Mutations in a minibinder against a META domain-containing protein

The target is a META domain-containing protein from Alistipes onderdonkii.

Target sequence: MSSADAPAASRGTSLPLVGTQWYLREMGGKTREMLGADSAAFTLVLSDSANLVAGSGAGNRFFGEYRCDLNMLSIRVQGRTQMFCPRLDSEDRYLRMLDSVKSYCIHADTLRLYDCHDREFAVFIGR

Starting binder sequence: MTEEEARRLLLRHARFIRADGAPPFQPVTLTRGGVKATFLVFFELVSSDDDDPEYRVSATRLRRQ

This is the structural model for those sequences.
Amino acid sequence: MSSADAPAASRGTSLPLVGTQWYLREMGGKTREMLGADSAAFTLVLSDSANLVAGSGAGNRFFGEYRCDLNMLSIRVQGRTQMFCPRLDSEDRYLRMLDSVKSYCIHADTLRLYDCHDREFAVFIGR
Amino acid sequence: MTEEEARRLLLRHARFIRADGAPPFQPVTLTRGGVKATFLVFFELVSSDDDDPEYRVSATRLRRQ
């Protein structure tokens, strides 16, 4: 069953920040469903090579760089595709949110992001 | 942002931008220092003999006006 295949999170340790596919659960008090996206939208992956970050917004793919040290995390979105996106307002909010992250914490499969006022503003679930 | 700067940035991210289903020609908006510019981008596969495909990138600035 699920616990037999879960290496770190099911044994009381947290998923790694880098390498995990993160899926947004909520942002700014709104669930992913309230932001109007399907289950595959609003994702985040940090790569261990060249400190690259990438993912999906509501209809476009984005990319950029990150830096992390201990619980500190900063993301700089450097670009995105320009496909038609019916939820462009939600996508813009998501990318601005990523640009504003200051720190993070991970507990089991859950990633929480905090702004420069130490306020939680986003929650992701990793797989 | 110049076309050469755009090309170098896009090259770093080529594998992700060319991910499954992405077209080889696509408009991409880049941001540097709060300034945005949109380029028509083409990714050319140069070598596929390895597990790490190698790309060449061309980028043409699209004028908004």

Nothing here rests on measurement: every structure and every effect on binding is a computed prediction.

1. The first mutant of the binder is Ala19Asp + Thr29Gln. Ala19, in a loop, has no lasting target contact; Thr29, in the first strand, pairs its backbone with target Arg80 and hydrogen-bonds to target Gln82. In silico, the pair should leave affinity about the same. Asp19 forms a salt bridge with target Arg61, while Gln29 keeps the backbone pairing but cedes the Gln82 hydrogen bond to binder Thr38. Gains and losses may cancel, and the starting design remains the parent sequence.

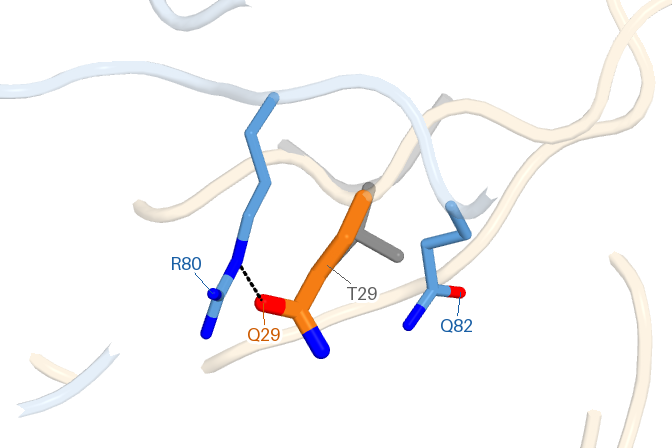
Thr29Gln beside target Arg80 and Gln82, with the old side chain gray, the new one orange and target residues blue. These views use one predicted model apiece and draw its polar contacts as dashes; the text counts only contacts that most of the models share.

2. Leu10Val + Val28Ala shortens two binder side chains, one in the first helix and one in the first strand, that both rest against target Phe63. The pair seems, by prediction, to hurt binding. The mutant cannot be placed reliably on the target. Trimming both residues plausibly leaves the aromatic ring poorly covered.

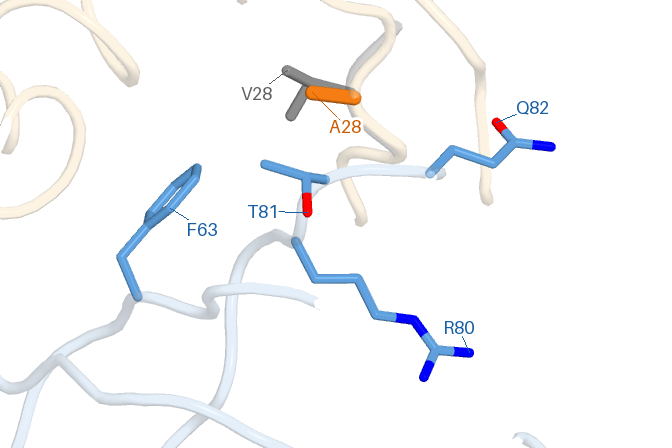
Val28Ala with target Phe63, Arg80, Thr81 and Gln82.

3. His13Val + Thr29Asn revisits the strand and replaces a helix histidine that lies against target Leu52, Phe63 and Gly64 and hydrogen-bonds to target Gln78. Put simply, the modelled binder sticks less tightly. Val13 still meets Leu52 and Phe63 but loses Gly64 and the hydrogen bond, and Asn29 makes no hydrogen bond to Gln82 either. Since Gln29 gave up that bond without evident cost, the histidine is the likelier loss.

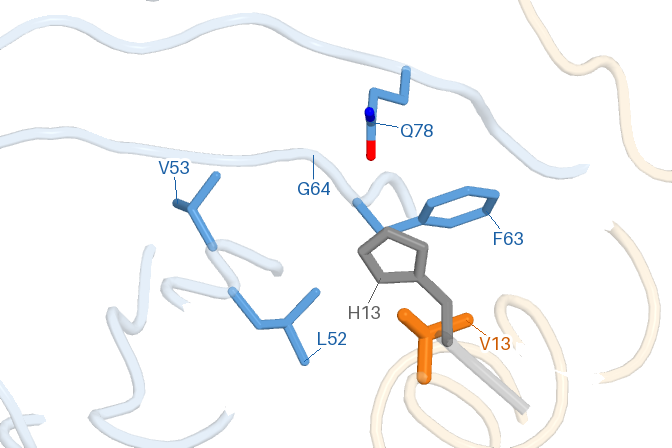
His13Val with target Leu52, Phe63, Gly64 and Gln78.

4. Leu10Ile + Ile17Gln alters two helix residues that contact target Phe63. All told, this mutant is expected to bind more weakly. Ile10 loses steady contact, whereas Gln17 still reaches the ring, and binder Phe16 gains a backbone hydrogen bond to target Arg61. Isoleucine branches closer to the backbone than leucine and may lack the reach, while a polar amide is probably a poorer cover for Phe63.

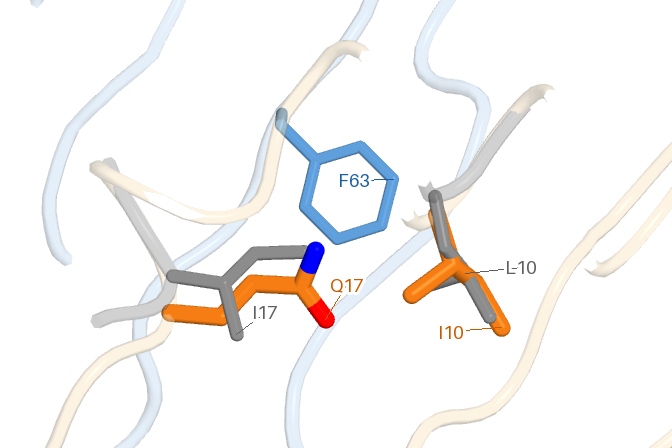
Leu10Ile and Ile17Gln around target Phe63.

5. In Arg12Lys + Leu30Arg, the original helix arginine forms a salt bridge with target Glu65, and the strand leucine lies against target Phe63. Next to the parent sequence, the mutant is predicted to bind far worse. No dependable bound structure emerges. Lysine preserves the positive charge, so suspicion falls mainly on Arg30, which would bring a charge into a hydrophobic cluster.

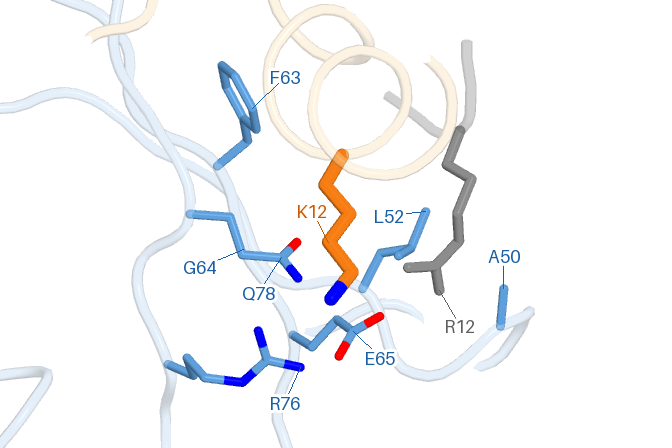
Arg12Lys, superimposed on the parent's pose, near target Leu52, Glu65, Arg76 and Gln78.

6. Leu9Arg + Leu10Met changes adjacent helix leucines, which touch target Gln78 and Phe63, respectively. The computed result is that the pair probably impairs binding severely. The mutant's position on the target is uncertain. A long, charged arginine and a flexible methionine may replace the compact nonpolar surface poorly, though their effects cannot be separated.

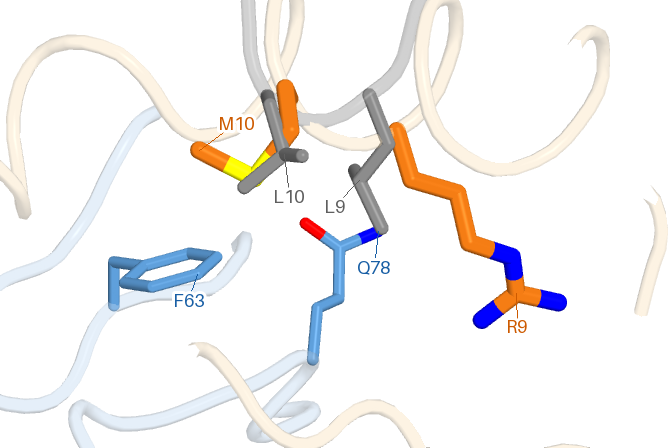
Leu9Arg and Leu10Met, superimposed on the parent's pose, with target Phe63 and Gln78.

7. Leu9Val + Leu10Asn replaces the same neighbours of target Gln78 and Phe63 with smaller residues. In silico, this should lower affinity sharply. Again no binding mode is well defined. Valine at least remains hydrophobic, so the more likely culprit is Asn10, which is short, polar and ill suited to covering an aromatic ring.

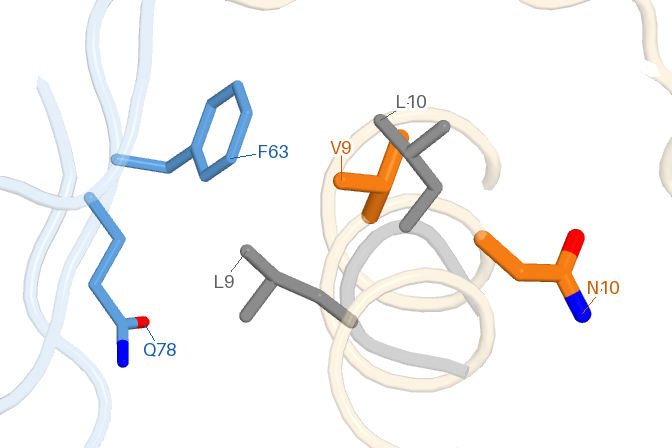
Leu9Val and Leu10Asn, overlaid on the parent's pose, with target Phe63 and Gln78.

8. Leu9Thr + Phe16Val combines a change beside target Gln78 with removal of the helix ring that sits on target Ala54. The predictions suggest that this hurts binding badly. They give no trustworthy arrangement of the complex. Valine may be too short to reach the small alanine, and both new residues are β-branched, a shape that helices tend to disfavor.

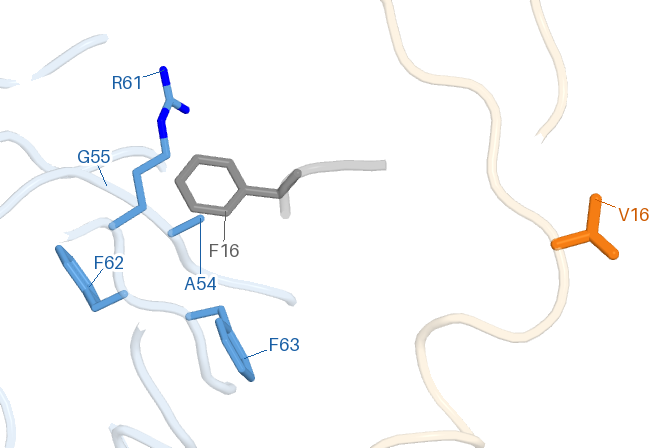
Phe16Val, overlaid on the parent's pose, with target Ala54, Gly55, Arg61 and Phe63.

9. Phe16Leu + Thr29Lys again changes the ring over target Ala54, together with the threonine beside target Arg80 and Gln82. Put simply, the binder is predicted to hold less tightly. Leu16 touches target Leu52 and Ala54. Lys29 keeps the backbone pairing but loses the Gln82 hydrogen bond and puts a positive charge near Arg80, although binder Lys36 is no longer close to that arginine. Repulsion or the missing aromatic surface could be responsible.

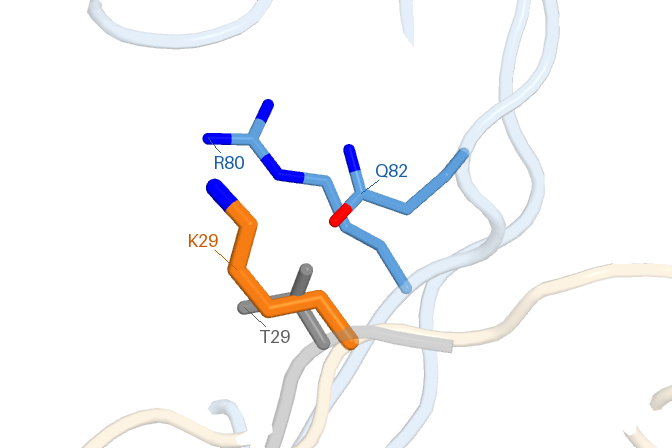
Thr29Lys beside target Arg80 and Gln82.

10. Asp20Gly + Pro27Thr changes a loop aspartate that only grazes target Arg61 and a strand proline whose backbone pairs with target Gln82. All told, the mutant is predicted to bind far more strongly, and it becomes the parent sequence. Both positions keep their contacts, but binder Ile17 and Ala19 gain backbone hydrogen bonds to Arg61. Glycine may let the loop settle around the arginine, and threonine suits a strand better than proline; neither is tested alone.

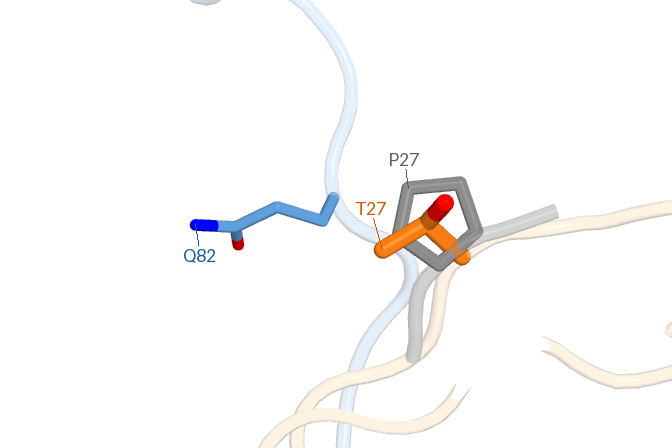
Pro27Thr beside target Gln82.

11. Phe16Glu + Arg18Phe is made on this new parent, where Phe16 contacts target Ser47 and Ala54 and has a backbone hydrogen bond to target Arg61, which Arg18 only brushes. Compared with the parent sequence, modelled binding is far worse. Glu16 still touches Ala54 and forms a salt bridge with Arg61, but the backbone bonds from positions 16, 17 and 19 disappear, and Phe18 finds no steady partner. An ion pair apparently cannot replace that arrangement.

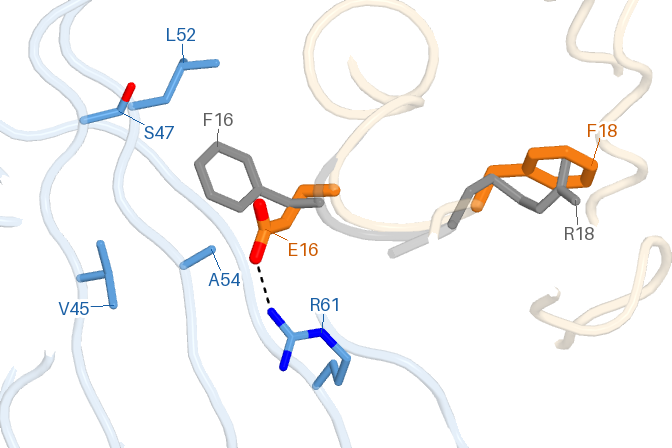
Phe16Glu and Arg18Phe with target Ser47, Leu52, Ala54 and Arg61.

12. Ile17Pro + Ala19Lys replaces two binder residues with backbone hydrogen bonds to target Arg61; Ile17 also touches target Phe63. By computation, the pair probably weakens binding greatly. The mutant has no reliable docked position. Proline could distort the end of the helix, and lysine would bring a like charge toward Arg61.

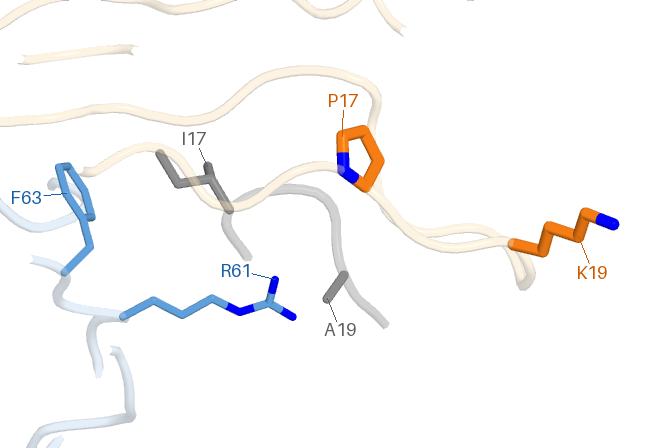
Ile17Pro and Ala19Lys, superimposed on the parent's pose, with target Arg61 and Phe63.

13. His13Asn + Arg18Val changes the histidine that spans target Leu52, Phe63, Gly64 and Gln78, plus the arginine at the fringe of target Arg61. In silico, affinity should fall. Asn13 retains only Phe63, and Val18 makes no lasting contact. Binder Leu10 also leaves Phe63, and Ile17 loses its bond to Arg61. Like valine before it, asparagine seems unable to supply histidine's combination of broad packing and hydrogen bonding.

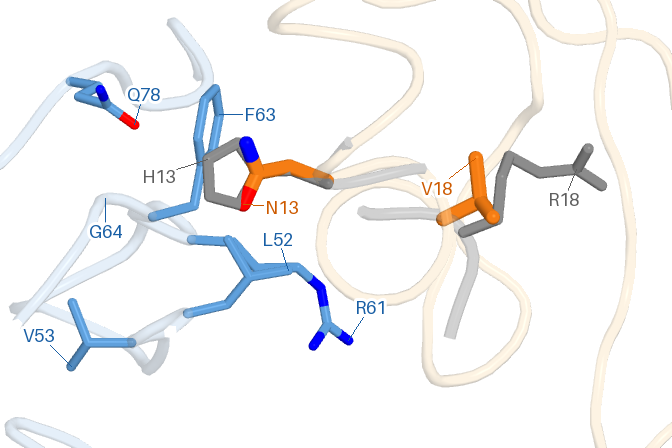
His13Asn and Arg18Val with target Leu52, Arg61, Phe63, Gly64 and Gln78.

14. In Ala19Gly + Gln26Thr, the loop alanine has a backbone hydrogen bond to target Arg61, and the strand glutamine lightly touches target Thr81. The modelled change seems to hurt binding greatly. Thr26 is as marginal as its predecessor, but Gly19 loses its contact, and the Ile17 bond to Arg61 goes too. A glycine here, next to Gly20, may leave the loop too flexible to hold its backbone in place.

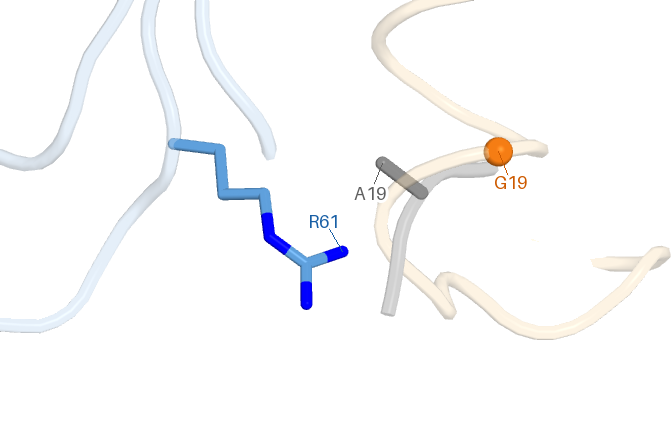
Ala19Gly near target Arg61.

15. Leu9Val + Val28Ile shortens the helix residue against target Gln78 and lengthens the strand residue against target Phe63. Put simply, the binder is expected to stick more tightly, and this mutant becomes the parent sequence. Both residues keep their partners, so the contacts alone do not explain the gain, though isoleucine's extra carbon may fill space beside Phe63. The tolerance of Val9 here supports the suspicion of Asn10 in mutant 7.

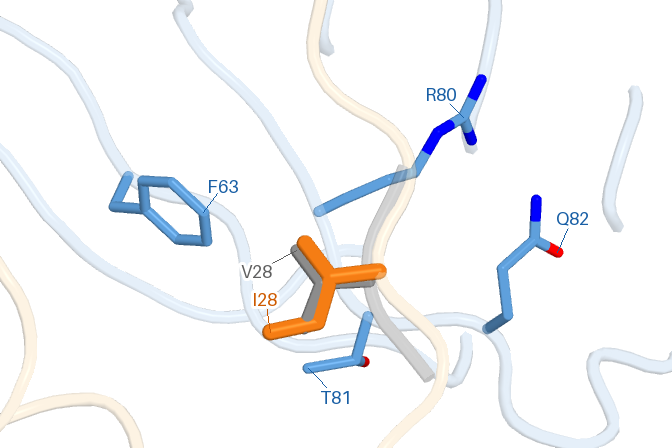
Val28Ile with target Phe63, Arg80, Thr81 and Gln82.

16. Pro24Leu + Thr31Arg alters a loop proline with no steady target contact and a strand threonine whose backbone pairs with target Gln78. All told, predicted binding is weaker. Arg31 keeps the pairing and adds a salt bridge with target Asp99, while Leu24 remains out of contact. Nothing in these contacts accounts for the decline; the proline may have helped to shape the loop.

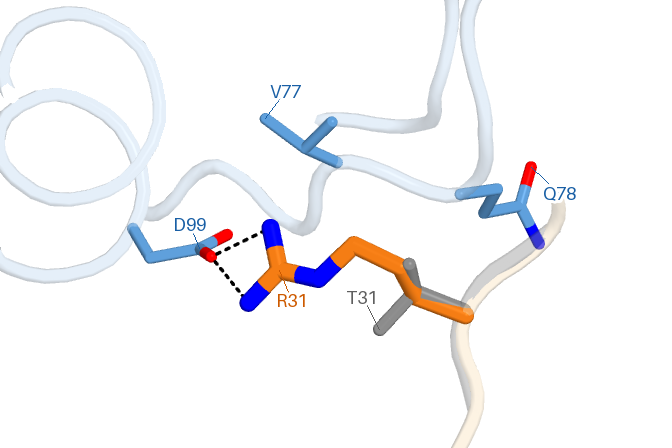
Thr31Arg with target Val77, Gln78 and Asp99.

17. Thr31Val + Arg64Gln changes the same partner of target Gln78, along with an arginine near the binder's C terminus that has no stable target contact. Next to the parent sequence, the mutant is predicted to bind about equally well, and it is not carried forward. Val31 preserves the backbone pairing, and Gln64 stays uninvolved. The threonine hydroxyl therefore appears dispensable.

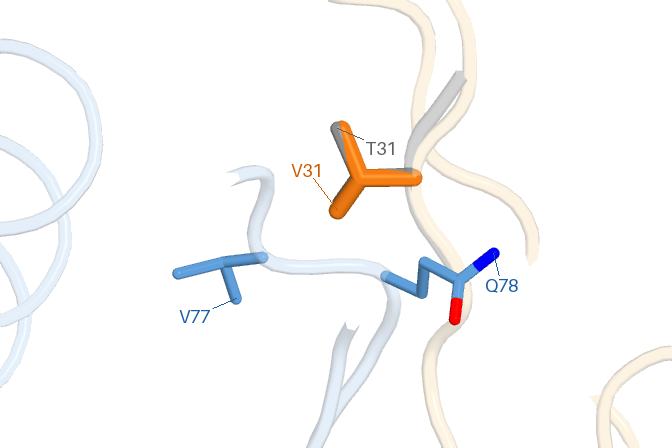
Thr31Val beside target Val77 and Gln78.

18. Phe16Ala + Arg18Ile removes a ring that now contacts target Ala54, Gly55, Arg61 and Phe63, and replaces the arginine that skims Arg61. In the model, the pair probably impairs binding. Ala16 scarcely reaches Ala54 and Arg61, Ile18 has no steady contact, and positions 16 and 19 lose their backbone bonds to Arg61. The ring likely both covers this surface and positions the adjoining loop.

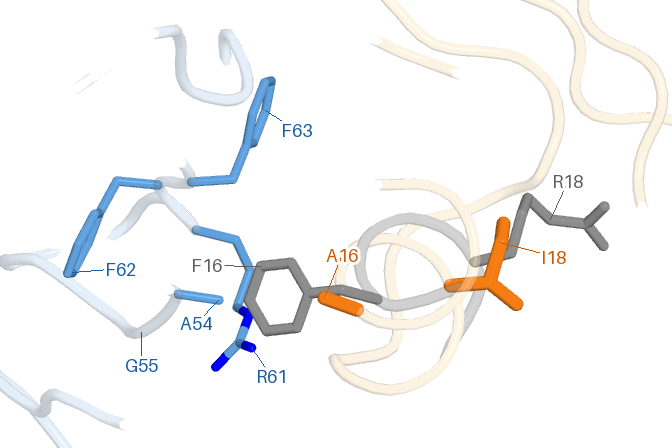
Phe16Ala and Arg18Ile with target Ala54, Gly55, Arg61 and Phe63.

The best design overall is mutant 15, which carries Leu9Val + Asp20Gly + Pro27Thr + Val28Ile. It has a confidently modelled interface and is predicted to bind far better than the starting design.

Final binder sequence: MTEEEARRVLLRHARFIRAGGAPPFQTITLTRGGVKATFLVFFELVSSDDDDPEYRVSATRLRRQ

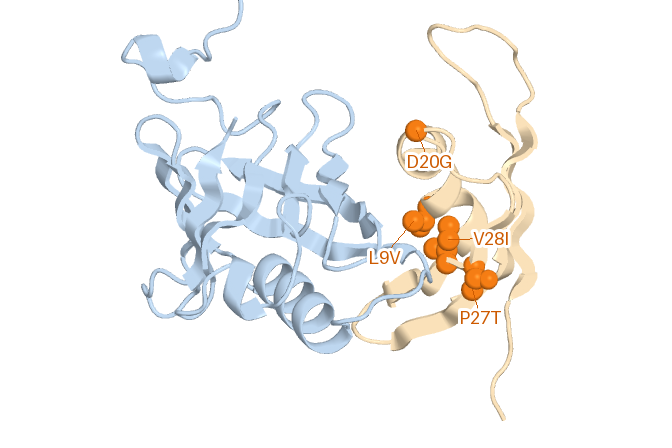
The final complex, with the target pale blue, the binder pale orange and side chains that differ from the start as orange spheres.

Because the mutations come in pairs, preferences at single positions remain inferences. The predictions favor a hydrophobic enclosure of target Phe63 by binder Leu10, Ile17, Ile28 and Leu30. They favor histidine at 13, which combines packing with a hydrogen bond to target Gln78, and phenylalanine at 16, over target Ala54 and Gly55. Valine serves at 9, and Arg12 supplies a salt bridge to target Glu65.

The favored binder also offers backbone hydrogen bonds: from positions 16, 17 and 19 to target Arg61, with alanine at 19 and glycine at 20, and from strand positions 27, 29 and 31 to target Gln82, Arg80 and Gln78. Threonine suits all of these strand positions, and valine is tolerated at 31.

The predictions argue against shorter or polar replacements around target Phe63, loss of the rings at binder positions 13 and 16, proline at 17, glycine at 19, and added positive charge near target Arg61 or Arg80. No mutant that adds a salt bridge improves predicted binding, so close packing and a well-placed backbone deserve priority.